Client: The target is ribosomal RNA large subunit methyltransferase H, from Gammaproteobacteria.

Target sequence: MVRLEIIAIGNKPPSWLRDGVDEYRRRMPRECSISVREIPLPKRTKSTPSAQCIKVEAEKIRGALVPDSRTVAMDVKGKGWSTEELSQHLMRWMTDYQSVQFVVGGPDGLEKDIVECADDVWSLSRLTFPHAFVPVLITEQLYRAWTMINRHPYHR

Starting minibinder sequence: GEEDVDEALKLAFYILIKTSGGFPKSKLYELLEELKELYKKVIPDKDADEIIDKAKKAVSEQPEGQIDALEIFEIIFNGFLANSKEAREFLAKF

In silico complex, binder last:
Amino acid sequence: MVRLEIIAIGNKPPSWLRDGVDEYRRRMPRECSISVREIPLPKRTKSTPSAQCIKVEAEKIRGALVPDSRTVAMDVKGKGWSTEELSQHLMRWMTDYQSVQFVVGGPDGLEKDIVECADDVWSLSRLTFPHAFVPVLITEQLYRAWTMINRHPYHR
Amino acid sequence: GEEDVDEALKLAFYILIKTSGGFPKSKLYELLEELKELYKKVIPDKDADEIIDKAKKAVSEQPEGQIDALEIFEIIFNGFLANSKEAREFLAKF
């Protein structure tokens, strides 16, 4: 059994985005459950540099990381895993870890040290998505990987 | 207005969920036509046509039941955002 936690920097998303994440969570088995932890954006003033916001966000992220968890940083420069590759990772994670944490930065991205210290760096797409959408896209990809593991007919 | 943007984004997102759930191609084409009409309320008809034609082509090129939902969503979502300042401003609130 593995807990899949998405740690996302961002303000409250529209209700239909949250409902979408919940739809994929309901489809996931107990063996690999998904949860989302939302960390609010730091307040910005005219004088607040982006680098300071990134550092504050990073400190909050580090506080949410669990020892012995595998950390996956979400970054456009990361590896573009195929569904097959992701399913292979998910199989190994279910065997080797009690939890995997996917870390999603705010509008300015993740602090460099967070990315460098992560166990994996994963790119959903070469295109940058608004950060509010990244959690539901992660859950969609994890669900697709699970259906490949489970070998059920997959009708879209 | 913002209501039209919200409706368009909801349907684009619904298409993501249904594609990942294995919705038949025939139904996906119907949803994409509906999305085109919502997009036309926000962006020029030509741009809406181009976005949806590209998405339909991507669907047609993939086997039934094996459509990459993220690929389709990237086409419809990023195409909409590229062509609508109003949509980009709506999402910037989150």
């Amino acid at each position: 059994m593995v807990r899949l936690e998405i740690i996302a920097i961002g303000n409250k998303p529209p209700s239909w985005l949250r409902d979408g994440v919940d739809e994929y969570r309901r489809r996931m088995p107990r063996e690999c459950s998904i949860s989302v932890r939302e960390i609010p954006l730091p307040k910005r003033t005219k004088s607040t540099p982006s680098a300071q916001c990134i550092k504050v966000e990073a400190e909050k992220i580090r506080g949410a990381l669990v020892p012995d968890s595998r950390t996956v940083a979400m970054d456009v420069k990361g590896k573009g895993w195929s569904t097959e590759e992701l399913s292979q990772h998910l199989m190994r994670w279910m065997t080797d870890y009690q939890s995997v944490q996917f870390v999603v930065g705010g509008p300015d991205g993740l602090e460099k040290d967070i990315v460098e210290c992560a166990d994996d760096v994963w790119s959903l797409s070469r295109l940058t998505f608004p950060h509010a959408f990244v959690p539901v896209l992660i859950t969609e990809q994890l669900y697709r990987a699970w259906t490949m593991i489970n070998r059920h007919p997959y009708h879209r | 207005g913002e209501e039209d943007v919200d409706e368009a984004l909801k349907l684009a997102f619904y298409i993501l969920i249904k594609t990942s759930g294995g919705f038949p191609k025939s139904k996906l084409y119907e949803l994409l036509e509906e999305l085109k009409e919502l997009y036309k309320k926000v962006i020029p008809d030509k741009d809406a046509d181009e976005i949806i034609d590209k998405a339909k082509k991507a669907v047609s090129e993939q086997p039934e039941g094996q459509i990459d939902a993220l690929e389709i969503f990237e086409i419809i979502f990023n195409g909409f955002l590229a062509n609508s300042k109003e949509a980009r401003e709506f999402l910037a609130k989150f």

Consultant: Every structure and binding outcome here is a computer prediction rather than a measurement.

Client: In the first step, will glutamine in place of Gly21 let the binder engage the target more strongly?

Consultant: No, it is predicted to engage about as strongly. Gly21, in the binder's first helix, only grazes the target's Arg27 and Tyr154. Glutamine rests against that arginine and hydrogen-bonds to target Glu23, but the backbone of binder Ile67 loses its hydrogen bond to target Arg144, possibly offsetting the gain. The starting design remains the current lead.

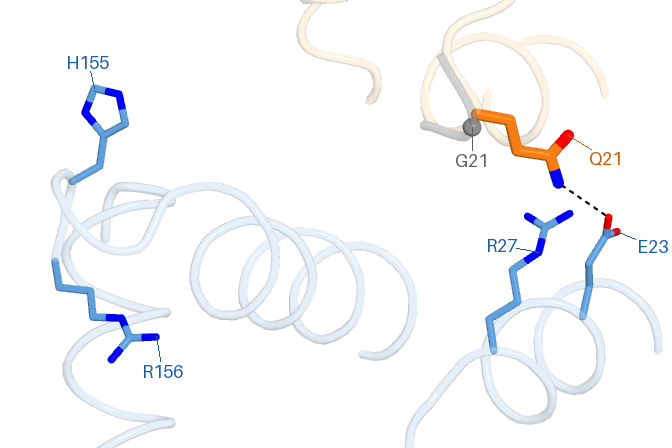
Glutamine in place of Gly21 near target Glu23 and Arg27, with the old residue gray, the new one orange and the target's residues blue. These views use one predicted model apiece and draw its polar contacts as dashes; the text goes by what most predictions agree on, which may be fewer bonds.

Client: What does phenylalanine in place of Asn78 do to the binder's affinity?

Consultant: It raises the predicted affinity. Asn78, in the fourth helix, lies against only the target's Leu127, whereas phenylalanine also reaches Thr128 and Phe129. The ring probably covers this largely nonpolar loop better. This variant becomes the current lead.

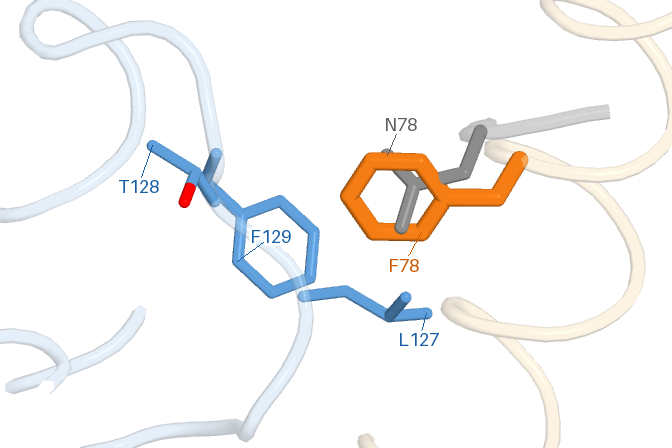
Phenylalanine in place of Asn78, beside target Leu127, Thr128 and Phe129.

Client: Does tryptophan in place of Phe13, with arginine in place of Phe77, reduce the binder's hold?

Consultant: Yes, the predicted hold is greatly reduced. Phe13, in the first helix, contacts the target's Trp16, Leu17, Gly20 and Val136, while binder Phe77, in the fourth, meets target Phe129, Pro130 and Phe133. The variant cannot be placed reliably, so its contacts are unknown. A bulkier ring might crowd the first patch, and a charge might suit the second poorly, but neither mutation can be singled out.

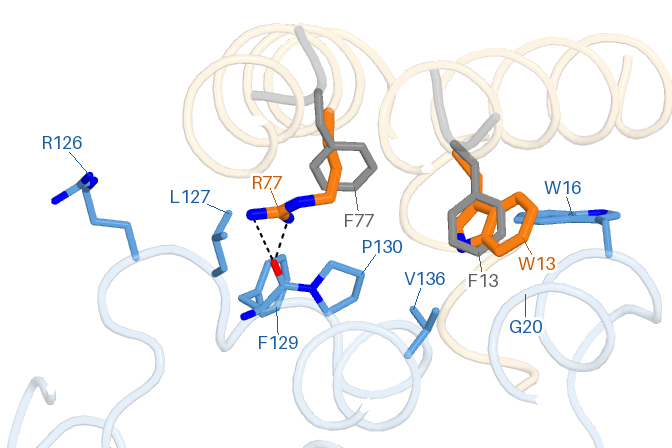
Tryptophan in place of Phe13 and arginine in place of Phe77, with target Trp16, Phe129, Pro130 and Val136.

Client: I only have budget for variants that improve binding. Does glutamine in place of the binder's Phe78 qualify?

Consultant: It doesn't; predicted binding is flat. Glutamine keeps the contact with target Leu127, gives up Phe129 and hydrogen-bonds to the backbone of Thr128. That bond may compensate for the lost ring packing. The current lead keeps phenylalanine.

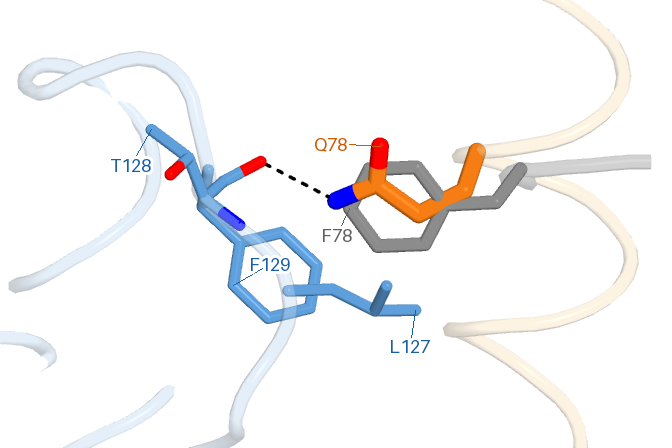
Glutamine in place of Phe78, beside target Leu127, Thr128 and Phe129.

Client: Will methionine in place of Ala69 let the binder engage more strongly?

Consultant: No, less strongly, according to the prediction. This fourth-helix alanine just brushes the target's Glu140 and Arg144, and methionine finds no lasting partner. Some contacts appear elsewhere, but binder Ser20 and Ile17 lose their hydrogen bonds to target Tyr24 and Arg27, respectively. The extra bulk may shift how the binder sits.

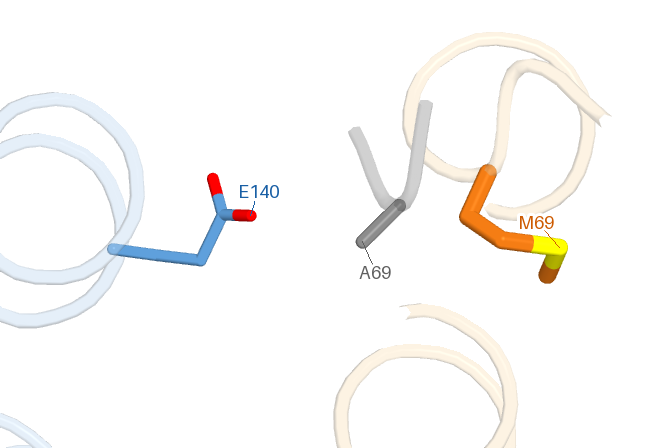
Methionine in place of Ala69, near target Glu140.

Client: What happens to the binder's affinity with asparagine in place of Leu9 and valine in place of Ile17?

Consultant: It is predicted to fall. These first-helix positions still touch the target's Trp16 and Tyr24, respectively, but binder Ser20 loses its packing against target Tyr24 and its hydrogen bond to Arg27. A more polar or shorter side chain may cover those aromatic rings less well, though this step doesn't separate the mutations.

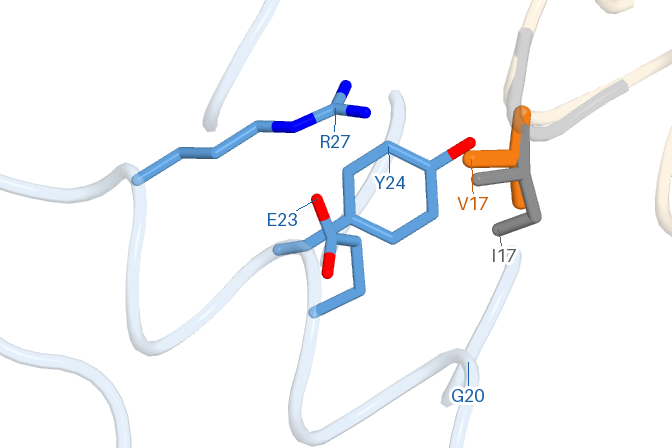
Valine in place of Ile17, with target Gly20, Glu23, Tyr24 and Arg27.

Client: Does glutamate in place of Ser20 weaken the binder's hold?

Consultant: Yes, the modelled hold is weaker. The small first-helix serine hydrogen-bonds to the target's Tyr24 and Arg27 and sits against Glu140. Glutamate trades those bonds for a salt bridge with target Arg144, but brings its negative charge close to Glu140. Repulsion and the lost bonds plausibly outweigh the new pairing.

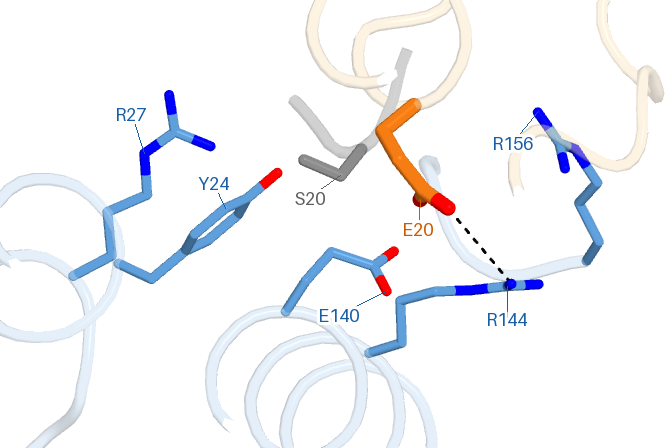
Glutamate in place of Ser20, among target Tyr24, Arg27, Glu140 and Arg144.

Client: Does leucine in place of the binder's Gly21 qualify for my budget?

Consultant: It qualifies; predicted binding goes up by a large margin. Where glycine hardly reaches the target's Arg27, leucine lies against both Arg27 and Tyr143. It probably fills space beside the arginine's hydrocarbon stem and the tyrosine ring, which glutamine does not engage. Two hydrogen bonds to that arginine disappear, while binder Phe94 gains contacts with target Trp16, Leu17 and Ala132. The current lead now carries Leu21 and Phe78.

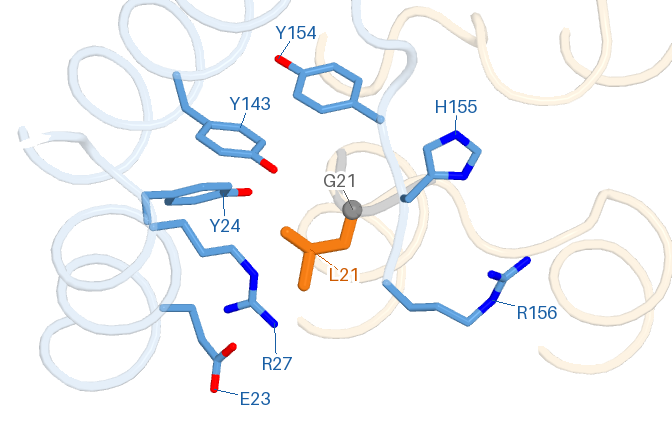
Leucine in place of Gly21, with target Tyr24, Arg27 and Tyr143.

Client: Will valine in place of both Leu9 and Ser20 let the binder engage more strongly?

Consultant: No, far less strongly in the prediction. Val9 rests on the target's Trp16, which leucine only skims in the current lead. Binder Val20 touches target Tyr24, Glu140 and Tyr143 but cannot make serine's hydrogen bond to Tyr24, and binder Leu21 loses its contact with target Tyr143. I suspect the missing hydroxyl and crowding at position 20, but the mutations come together, so that is uncertain.

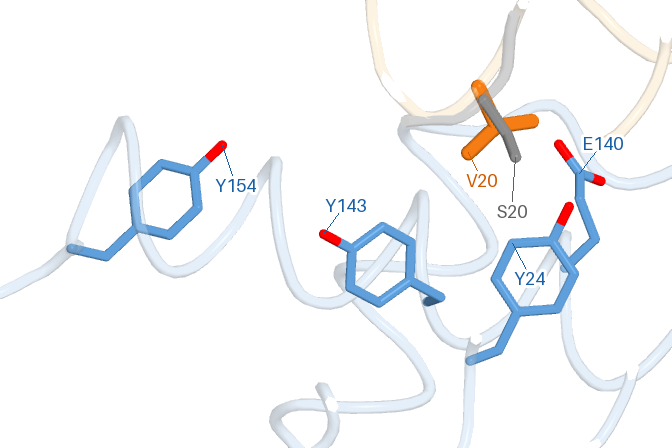
Valine in place of Ser20, with target Tyr24, Glu140 and Tyr143.

Client: What do valine in place of Phe13 and isoleucine in place of Phe77 do to the binder's affinity?

Consultant: They raise the computed affinity. Val13 keeps the target's Trp16, lets go of Leu17, Gly20 and Val136, and picks up Phe133. Binder Ile77 retains only target Phe133. Meanwhile, binder Asp6 and Leu9 engage target Trp16 and binder Leu16 meets target Val136, although binder Phe94 loses its recently gained contacts. Smaller nonpolar side chains may let the first helix settle better. The credit belongs to the pair, and both join the current lead.

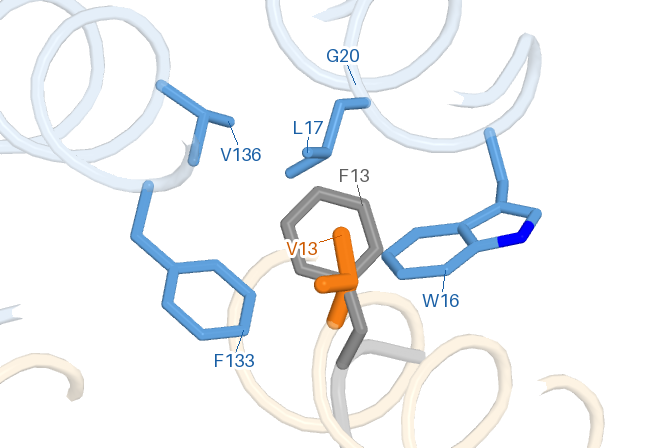
Valine in place of Phe13, with target Trp16, Leu17, Phe133 and Val136.

Client: Does glutamate in place of Asp6, with glutamine in place of Phe94, reduce the binder's hold?

Consultant: No, the predicted hold is unaffected. Glutamate, in the first helix, keeps the hydrogen bond to target Trp16 and adds packing there. At the binder's tail, glutamine loses the target's Pro13 and His131, keeps Pro14 and gains Ala132. The backbone hydrogen bond to target Asn11 survives, which may explain why the ring seems dispensable.

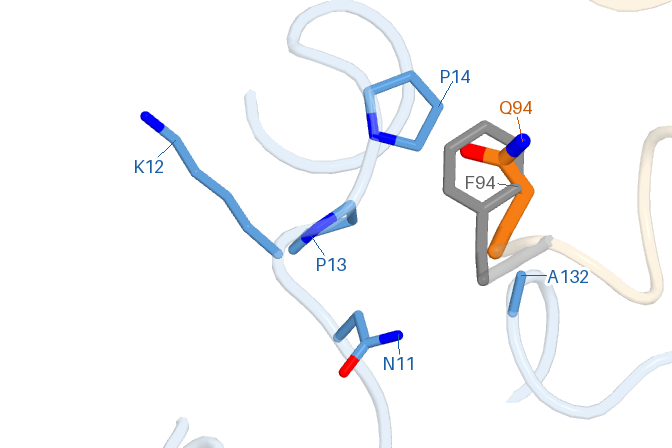
Glutamine in place of Phe94, near target Asn11, Pro13, Pro14 and Ala132.

Client: Does a binder with glutamate in place of Asp6 and asparagine in place of Leu9 earn a share of my budget?

Consultant: It doesn't; computed binding is flat. Both positions stay on the target's Trp16, and asparagine also reaches Phe133. Asparagine being tolerated here hints that binder Val17 is the costly mutation in the earlier pair, though the surrounding sequence differs.

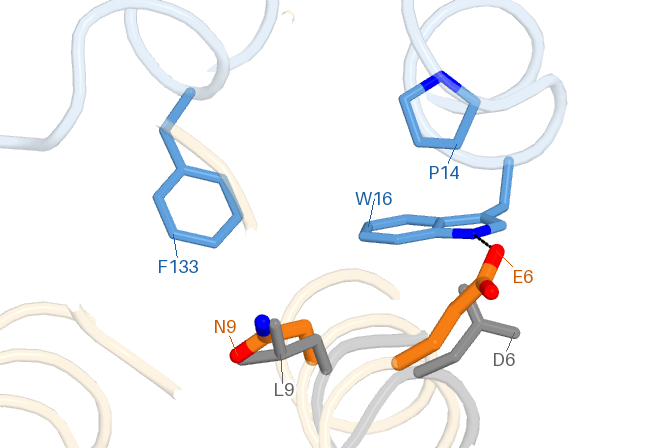
Glutamate in place of Asp6 and asparagine in place of Leu9, with target Pro14, Trp16 and Phe133.

Client: Will arginine in place of Ala69 make the binder engage more strongly?

Consultant: No, it is expected to engage less strongly. Alanine scarcely meets the target's Glu140, while arginine forms a salt bridge with it but also presses against the positive Arg144. Binder Leu16 loses target Val136 and Glu140, and binder Leu70 loses target Gln141. Repulsion may contribute, but since neutral methionine also does worse, bulk is the likelier common cause.

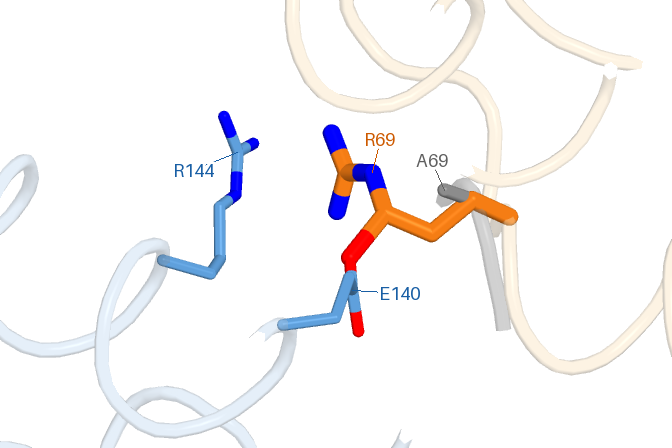
Arginine in place of Ala69, beside target Glu140 and Arg144.

Client: What does glutamate in place of Asp6 do to the binder's affinity on its own?

Consultant: Nothing meaningful; predicted affinity holds steady. Either acid hydrogen-bonds to the target's Trp16, and the longer side chain's added packing apparently counts for little. Asp6 stays in the current lead.

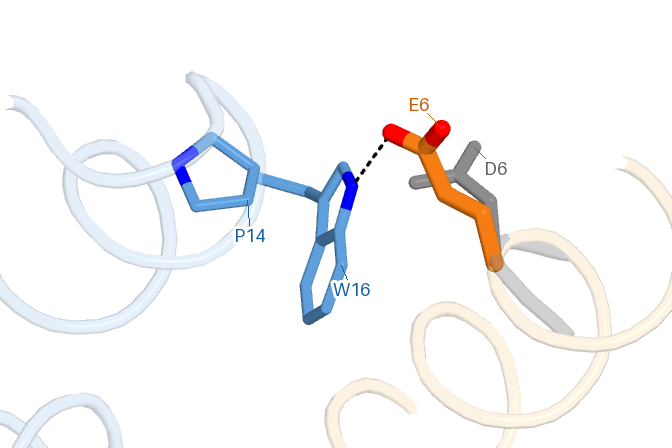
Glutamate in place of Asp6, near target Pro14 and Trp16.

Client: Does isoleucine in place of Val13 loosen the binder's hold?

Consultant: No, the modelled hold is about the same. Isoleucine keeps valine's contacts with the target's Trp16 and Phe133 and adds Leu17. This nonpolar patch seems to accept either branched side chain, and valine stays.

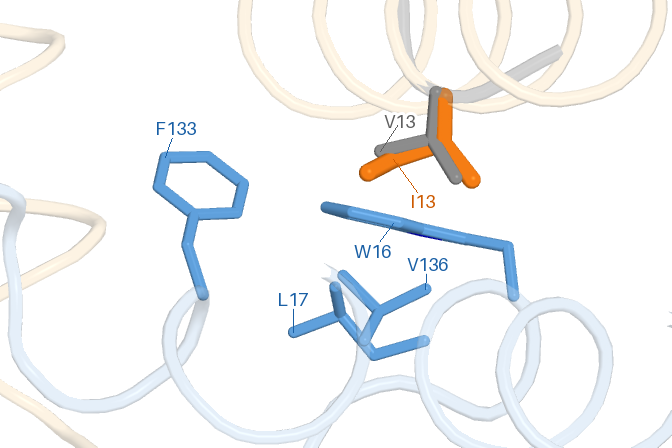
Isoleucine in place of Val13, with target Trp16, Leu17 and Phe133.

Client: Does isoleucine in place of the binder's Leu21 meet my budget rule?

Consultant: It doesn't; expected binding is level. Isoleucine stays against target Arg27 but loses Tyr143, while binder Ile77 gains target Phe129. The tyrosine contact alone therefore seems not to explain leucine's advantage over glycine; nonpolar bulk beside the arginine may matter more.

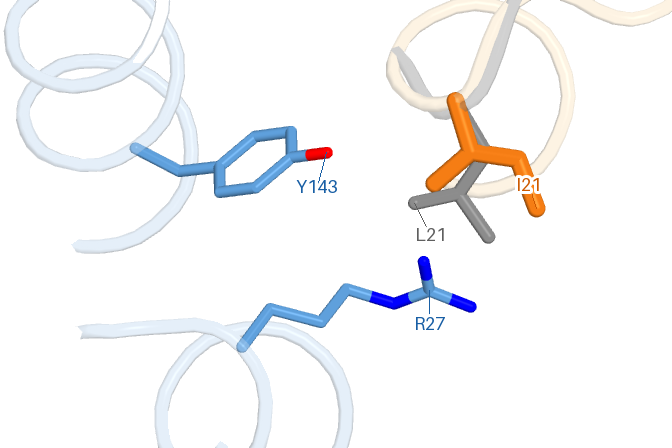
Isoleucine in place of Leu21, beside target Arg27 and Tyr143.

Client: Will asparagine in place of Glu74 let the binder engage more strongly?

Consultant: No, about as strongly, by the prediction. This fourth-helix position keeps its hydrogen bond to the target's Ser125 and stops touching Phe129. A neutral polar group appears to serve as well as a charged one.

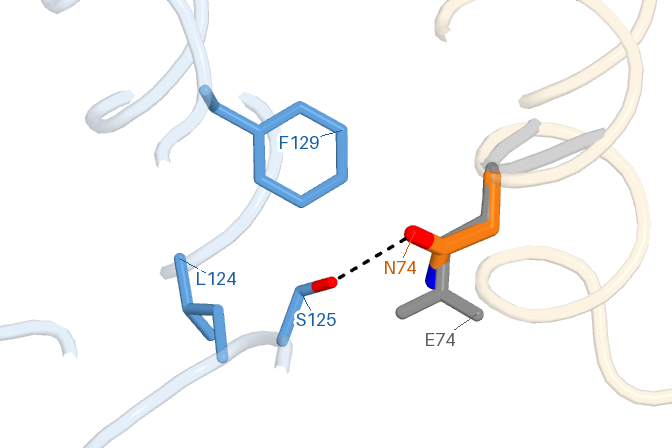
Asparagine in place of Glu74, with target Leu124, Ser125 and Phe129.

Client: What does leucine in place of Phe78 do to the binder's affinity?

Consultant: Nothing meaningful is predicted. Leucine loses the target's Thr128 but still covers Leu127 and Phe129. Phenylalanine, glutamine and leucine all engage more of that loop than the original asparagine, which may be why they fare alike.

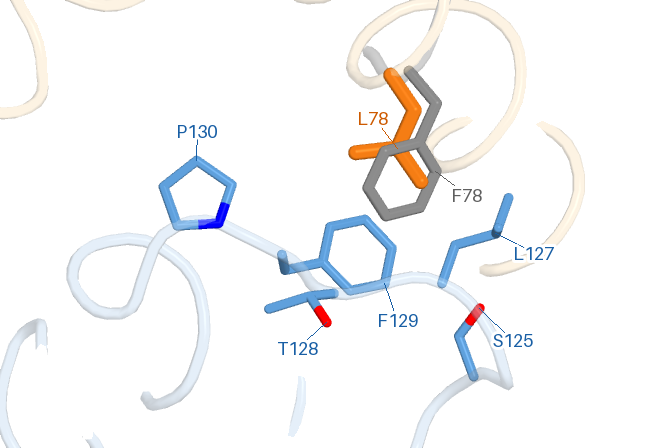
Leucine in place of Phe78, beside target Leu127, Thr128 and Phe129.

Client: Which design ranks highest overall?

Consultant: The current lead, with valine in place of Phe13, leucine in place of Gly21, isoleucine in place of Phe77 and phenylalanine in place of Asn78. It is predicted to bind far better than the start, and its interface is modelled with confidence.

Its sequence: GEEDVDEALKLAVYILIKTSLGFPKSKLYELLEELKELYKKVIPDKDADEIIDKAKKAVSEQPEGQIDALEIFEIIIFGFLANSKEAREFLAKF

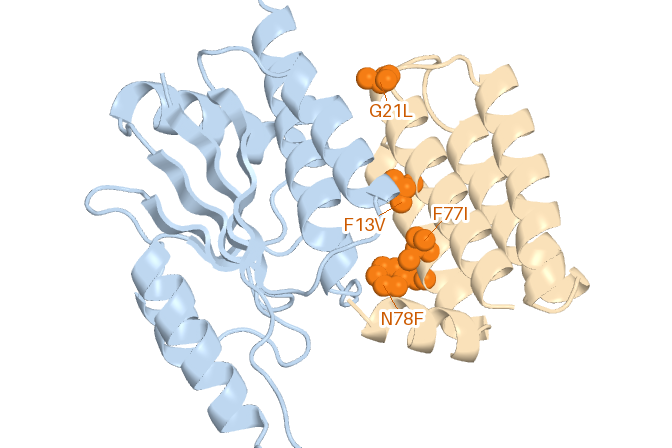
The whole final complex, with the target pale blue, the binder pale orange and the side chains that differ from the start as orange spheres.

Client: So what does this target want from a binder?

Consultant: The predictions favor a mostly nonpolar face built from two helices and edged with hydrogen bonds. On the binder's first helix, Val13 meets target Trp16 and Phe133, binder Leu16 covers target Val136 and Leu137, and binder Ile17 rests on target Tyr24. On the fourth, binder Leu70, Phe73 and Ile77 together cover the target's Phe129, Phe133 and Leu137.

They favor leucine or isoleucine at binder position 21, beside target Arg27, and a side chain at position 78 that engages the target loop beyond Leu127. At binder positions 13 and 77, modest branched side chains do better as a pair than two phenylalanines. Position 20 does best with serine's small hydroxyl, and position 69 with alanine. Positions 6, 74 and 94 tolerate the replacements tried, each of which preserves a hydrogen bond.

The predictions argue against long side chains at binder position 69 and glutamate at position 20, both close to the target's Glu140 and Arg144. They also disfavor three binder pairs: Trp13 with Arg77, Asn9 with Val17, and Val9 with Val20. A new salt bridge or extra contact is not enough in itself, so judge each mutation also by what the rest of the interface loses.